Side-chain replacements in a minibinder against a DUF2493 domain-containing protein

A loop tryptophan, close in sequence to a pair of arginines, marked the binding site on the target, a DUF2493 domain-containing protein. Facing it was a 91-residue minibinder with two helices. All structures and binding effects described here were predicted by computation, not measured in a laboratory.

Target sequence: MRVAVCGHRQLDGPTADGVDKALREHLATIDRLVGISCLTDGAEQIFARAVLEAGGQLLVVVPAEGHRENLPPSTRQNYDALVRRAFDVVSLRFGEPTAEAYLAAARHMLERADQLVAVWDRRDPDTAGGPADVIREAIWRRVPVKVIWPSRPTLP

Starting binder sequence: NHNENLSGGERRRLERRKEKLLKKIMKRFDKLLRNMKRVKNYLQHGDPSAAADDDEDDPFEGMTEAELEAASDRIADEFFTIFDEARKLLD

Predicted starting complex, target first:
Amino acid sequence: MRVAVCGHRQLDGPTADGVDKALREHLATIDRLVGISCLTDGAEQIFARAVLEAGGQLLVVVPAEGHRENLPPSTRQNYDALVRRAFDVVSLRFGEPTAEAYLAAARHMLERADQLVAVWDRRDPDTAGGPADVIREAIWRRVPVKVIWPSRPTLP
Amino acid sequence: NHNENLSGGERRRLERRKEKLLKKIMKRFDKLLRNMKRVKNYLQHGDPSAAADDDEDDPFEGMTEAELEAASDRIADEFFTIFDEARKLLD
Repeated sequence: MRVAVCGHRQLDGPTADGVDKALREHLATIDRLVGISCLTDGAEQIFARAVLEAGGQLLVVVPAEGHRENLPPSTRQNYDALVRRAFDVVSLRFGEPTAEAYLAAARHMLERADQLVAVWDRRDPDTAGGPADVIREAIWRRVPVKVIWPSRPTLP
Repeated sequence: NHNENLSGGERRRLERRKEKLLKKIMKRFDKLLRNMKRVKNYLQHGDPSAAADDDEDDPFEGMTEAELEAASDRIADEFFTIFDEARKLLD
């Protein structure tokens, strides 16, 4: 089963931990898992690690030249490690990591996906080409969408 | 809905109905997304300086912070309805 991902990029620590747990629980139910990711920081890198740790194969889509350099410096080492473990890497022909390039990458992944996993709080639209835009594409293409977001911690 | 044994004509009619429903779902999604952006903008800026986008009636104009937070929660819950309807469409 081929699973594409989209989601929020910068996540705080507790949210990232909850996202990681929810992703691992979902992915553990999938036979012959192939995860498809652009490895942007946040949800997509967490997803990619969870795919590999579930024994799945990782397919990386690079939206444009300079994609790695467009990532926060602190996330580039993890990006490189995940790329080295990928089953395959597909590079699109965009010269810059624009919103157009990210949306084209999302379309490329959705054409090859049986499901979209969307790591999204349903409250923040994020940037152009972010999770809401990718979900819209998935709905139009009739690709099933699984939305994942950790429950809010209860405060005293 | 168990429709495995449909004729070719029945299948085409079912597909046209699904496409019409999908277009309605997409319109609802787009409206919710616009409303989500408006509420987020109000909450971030405290005063809606750039809220006048499309048509006029701004359902969030004059809302308190508490009312905007409640609107945000309703929008988030309504996305569940859209996703559930889209999922049922694929059955």

Round 1. E19T/F83Y changed both helices: E19 in helix 1 had grazed target R142, while F83 in helix 2 had nestled among target W120, I135, I139 and V147. The prediction was a worse binder, and the starting design remained the running best. T19 still only grazed R142. Y83 kept I139 and hydrogen-bonded to the backbone of target V145, but left W120, I135 and V147. Lost hydrophobic packing was a plausible cause, although this round did not separate the replacements.

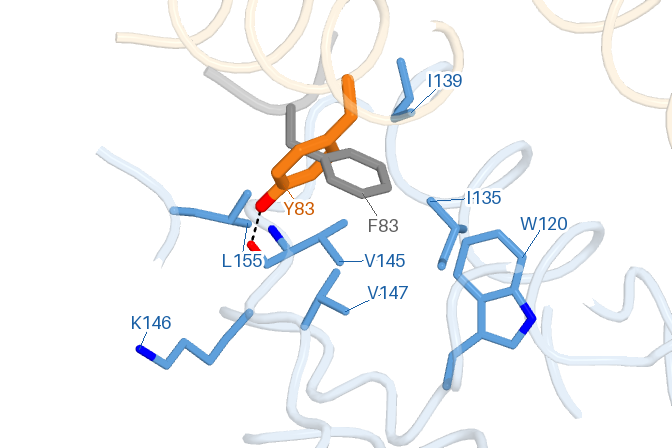
F83Y near target W120, I135, I139, V145 and V147, with the old side chain gray, the new one orange and target residues blue. In every panel, a dashed line is a polar contact in that particular model; the text goes by what most predictions agree on, which may be fewer bonds.

Round 2. I25H replaced a helix 1 isoleucine that had brushed target I139. It left the binder weaker in the prediction and was dropped. H25 made no lasting contact, and binder F29 lost target I135. The more polar ring probably fitted poorly at the rim of a hydrophobic patch.

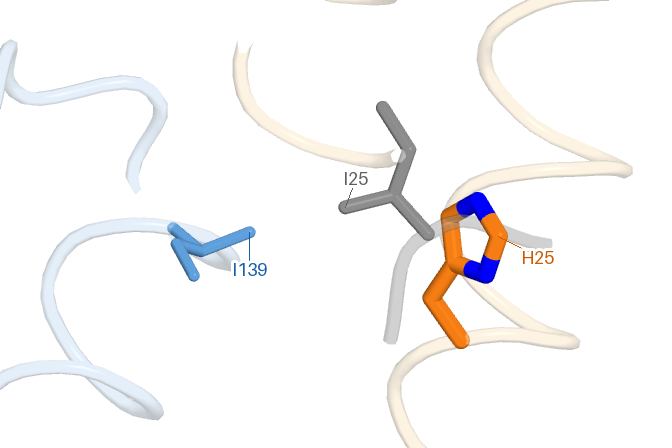
I25H beside target I139.

Round 3. F83Y alone added a hydroxyl to the ring lying against target W120, I135, I139 and V147. The variant was expected to bind far more weakly than the running best and was set aside. Y83 again traded W120, I135 and V147 for contact with target V145, including the backbone hydrogen bond. That bond apparently could not repay the lost packing. The contacts did not explain why the penalty had been milder alongside E19T.

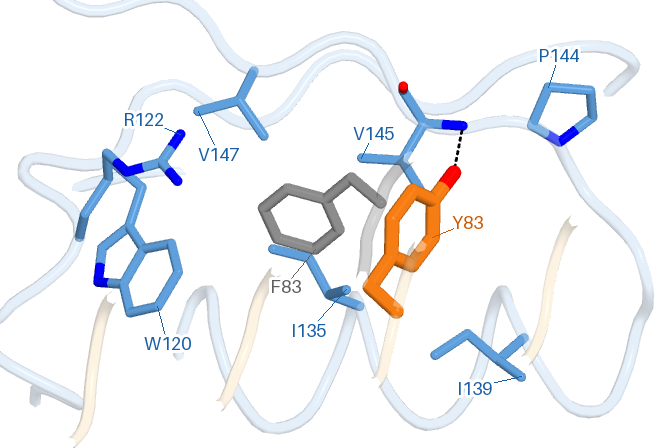
F83Y among target W120, I135, I139, V145 and V147.

Round 4. F80Q replaced a helix 2 ring that had rested on target R122. Once it was introduced, the design became a tighter binder in the model, and the new running best. Q80 had no stable target contact, but binder D77 formed a salt bridge with R122, and binder F29 and L33 reached target W120 and P125, respectively. Removing the bulky ring may have let both helices settle better against this loop.

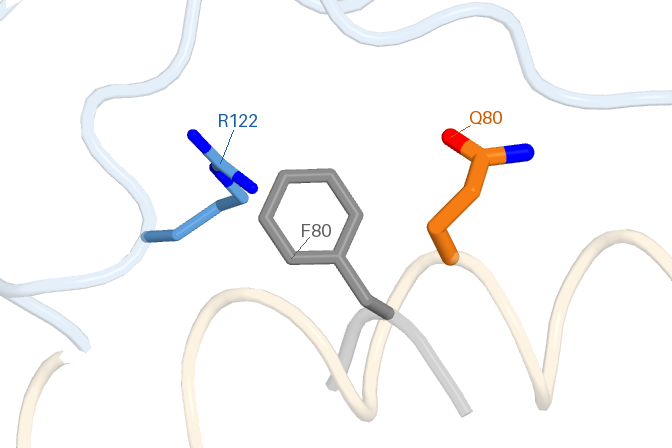
F80Q next to target R122.

Round 5. A76W enlarged a helix 2 alanine that had touched target R122 and hydrogen-bonded to it through its own backbone. The predicted consequence was that binding worsened, so alanine stayed. W76 still leaned on R122, but the hydrogen bond and binder D77's salt bridge disappeared. A small side chain here probably left the arginine room to approach its polar partners.

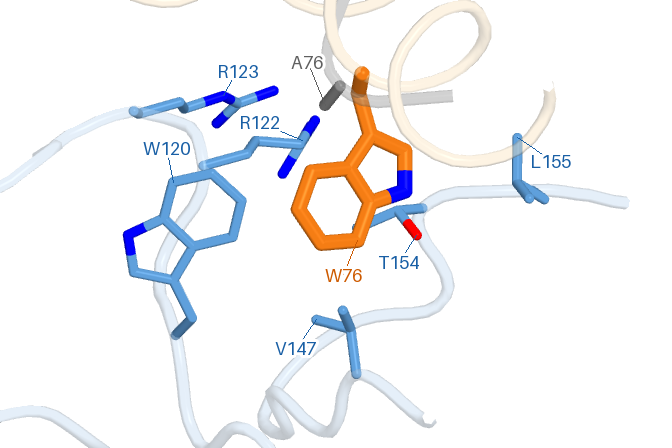
A76W with target W120, R122 and R123.

Round 6. A86Q lengthened a helix 2 residue that had scarcely reached target I139. Predicted binding rose, and the replacement joined F80Q in the running best. Q86 lay against I139 and hydrogen-bonded to the backbone of target A138, V143 and V145. Glutamine's long, neutral side chain can both donate and accept hydrogen bonds, which likely suited this accessible stretch of main chain.

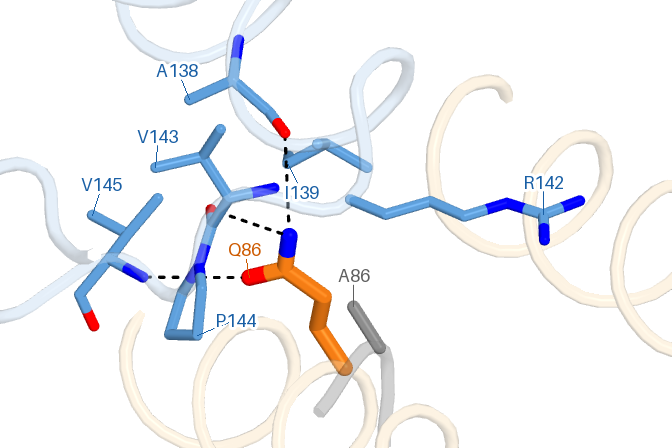
A86Q facing target A138, I139, V143 and V145.

Round 7. T81V altered a helix 2 threonine with no regular partner on the target. The computed verdict was a neutral change, and it was not kept. V81 also stayed clear of the target. Binder E19 lost target W140 and binder Q86 lost its bond to target A138, suggesting that neither contact mattered much.

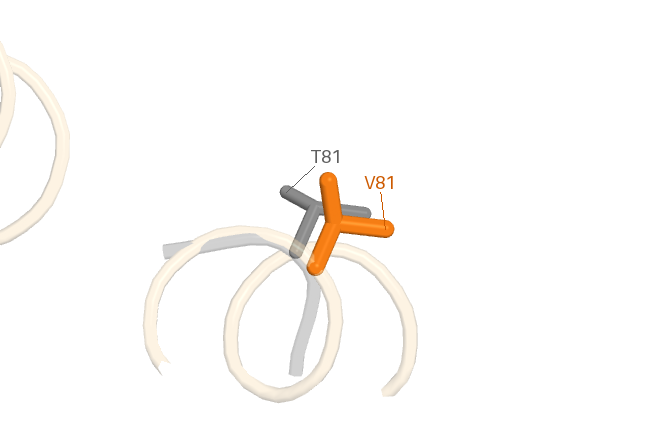
T81V, with no target residue near enough to draw.

Round 8. S49G removed the side chain of a binder loop serine that had lain outside the interface. It left an equally good binder in the prediction and was not carried forward. No contacts changed, and any added flexibility was presumably too remote to matter.

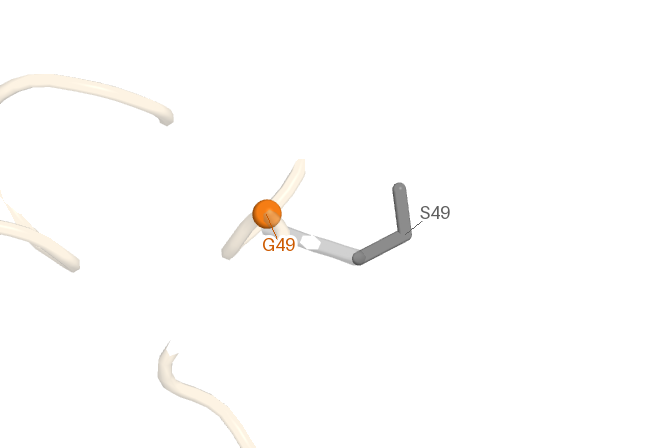
S49G, with no target residue within drawing range.

Round 9. D77E/L90I changed helix 2, where D77 had paired with target R122 and L90 had covered target R142 and P144. The variant was expected to bind about as tightly as the running best, which stayed in place. E77 kept the salt bridge and I90 kept both partners, while binder Q86 exchanged its backbone bond to target V145 for one to I139. Preserving charge and hydrophobic character seemed sufficient.

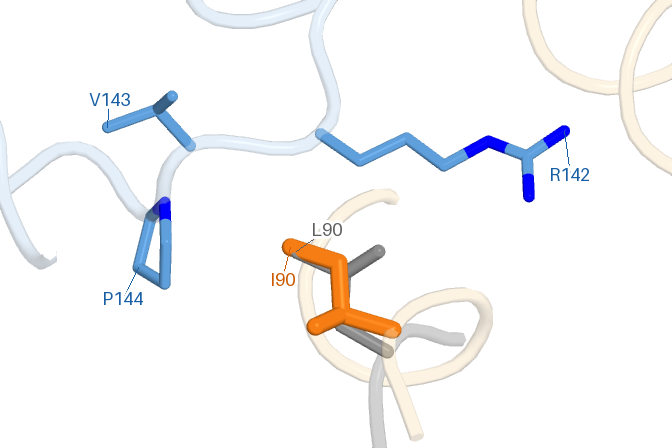
L90I beside target R142, V143 and P144.

Round 10. F29M/M36Y changed helix 1, where F29 had spanned target W120, A132, I135, R136 and I139, and M36 had touched target R123. With the pair introduced, the design became a far weaker binder in the model and was discarded. M29 lost W120 and I139. Y36 lay along target R123 to P125, hydrogen-bonding to the backbone of R123 and D124, but binder A76 lost its hold on target R122. Losing the broad ring at 29, wedging a larger residue against the loop, or both could have been responsible.

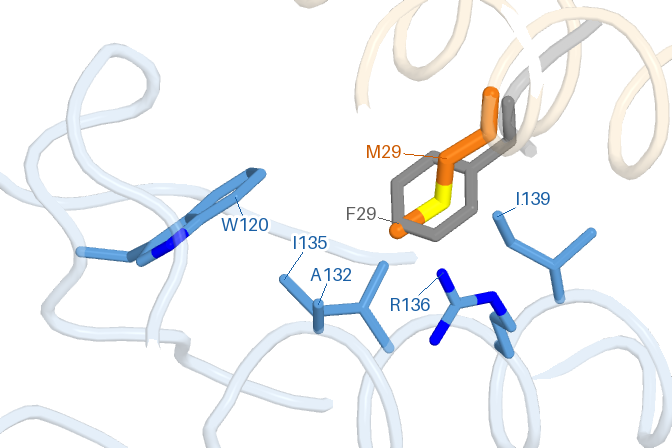
F29M among target W120, A132, I135, R136 and I139.

Round 11. N3Y/I82L replaced a loop asparagine with no persistent target contact and a helix 2 isoleucine that had skimmed target I139. The computed effect was that binding improved, and both entered the running best. Neither new residue held onto the target, but binder Q80 now met target R122 and V147, and binder Q86 met target P144. A subtle shift of helix 2 was possible, though the contacts gave no direct explanation and neither replacement could be credited alone.

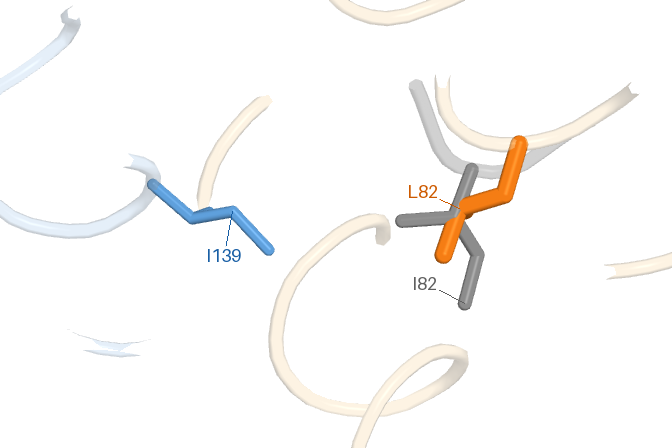
I82L near target I139.

Round 12. Q86D replaced the helix 2 glutamine that had bonded to the backbone of target V143 and V145 and rested on P144. Predicted binding dropped, so glutamine was retained. D86 made only glancing contact with those residues and target I139. Aspartate was probably too short, and its carboxylate could not donate hydrogen bonds to backbone carbonyls.

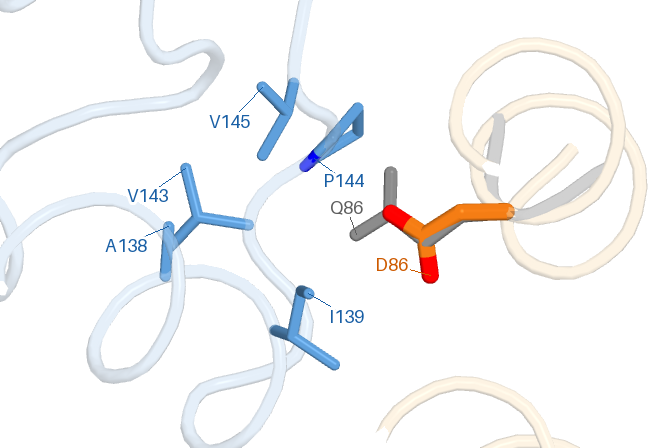
Q86D facing target I139, V143, P144 and V145.

Round 13. K18R exchanged a helix 1 lysine that had only just reached target R142. The prediction read as a neutral change, and lysine stayed. R18 brought its positive charge close to R142, which lost its salt bridge with binder E15, while binder F83 gained target I139 and lost W120. Water may have screened the charges at this edge of the site.

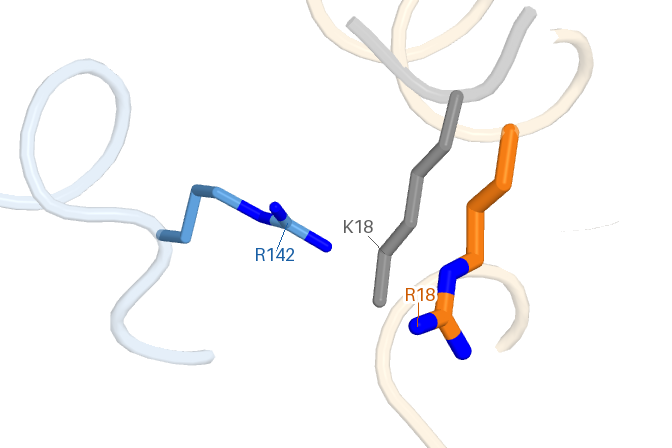
K18R next to target R142.

Round 14. E15A/Q80V replaced the helix 1 salt-bridge partner of target R142 and the helix 2 glutamine lying against target R122 and V147. The pair left the binder about equally good in the model and was not adopted. A15 lost contact, and V80 kept only R122. Unless the two effects cancelled, the salt bridge was dispensable, and the gain in round 4 owed more to removing phenylalanine than to adding an amide.

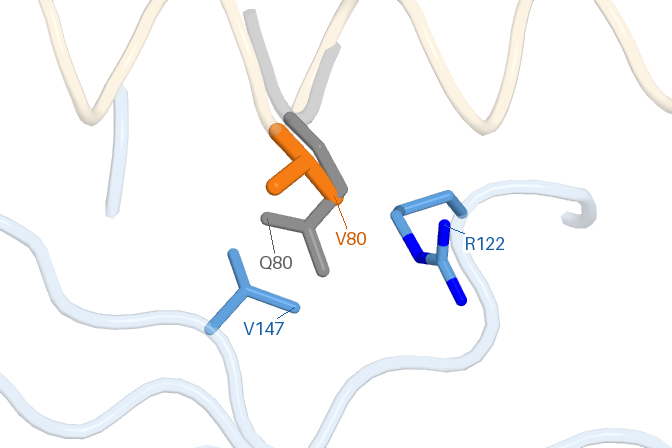
Q80V with target R122 and V147.

Round 15. K40Y replaced a helix 1 lysine that had lain along target R123 and hydrogen-bonded to its backbone. The variant was expected to bind about as tightly as the running best and was not kept. Y40 rested on target D124 and P125 instead. Binder M36 gained target W120 and R122, while binder I25, L33 and Q80 gave up some packing, so gains and losses perhaps balanced.

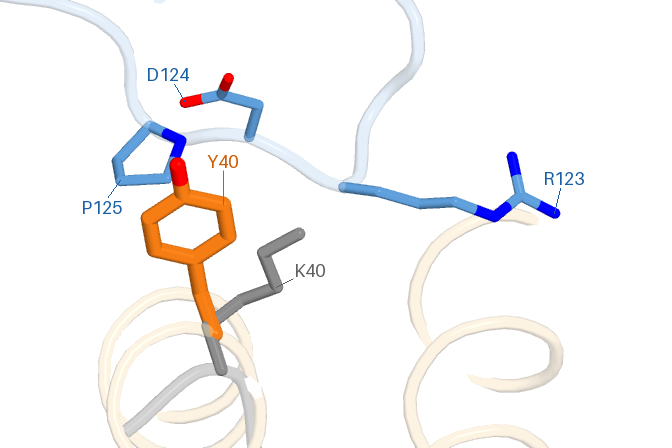
K40Y beside target R123, D124 and P125.

The best design overall came from round 11. It carried N3Y/F80Q/I82L/A86Q and was predicted to bind far better than the start, with a confidently modelled interface.

Final binder sequence: NHYENLSGGERRRLERRKEKLLKKIMKRFDKLLRNMKRVKNYLQHGDPSAAADDDEDDPFEGMTEAELEAASDRIADEFQTLFDEQRKLLD

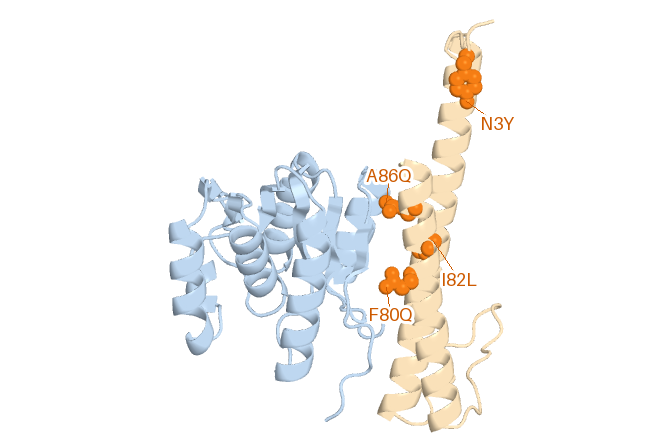
The whole final complex, with the target pale blue, the binder pale orange and the side chains of N3Y/F80Q/I82L/A86Q as orange spheres.

The predictions favored a hydrophobic face over target W120, I135, I139 and V147, built around binder F29 and F83 and flanked by I25, M26, L33 and F79. Around it they favored glutamine at binder position 86 to reach the target backbone at V143 and V145, alanine at 76 to make room for target R122, and a moderately sized, nonaromatic side chain at 80. Binder D30 and D73 paired with target R136 and R123, although neither was tested. Y3 and L82 were favored as a pair, while the replacements tried at binder positions 15, 18, 40, 49, 77, 81 and 90 appeared to be tolerated.

The predictions disfavored tyrosine at binder position 83, histidine at 25, tryptophan at 76, aspartate at 86 and the F29M/M36Y pair. New hydrogen bonds to the target backbone accompanied better predicted binding when the central phenylalanines kept their packing, and worse when that packing was sacrificed.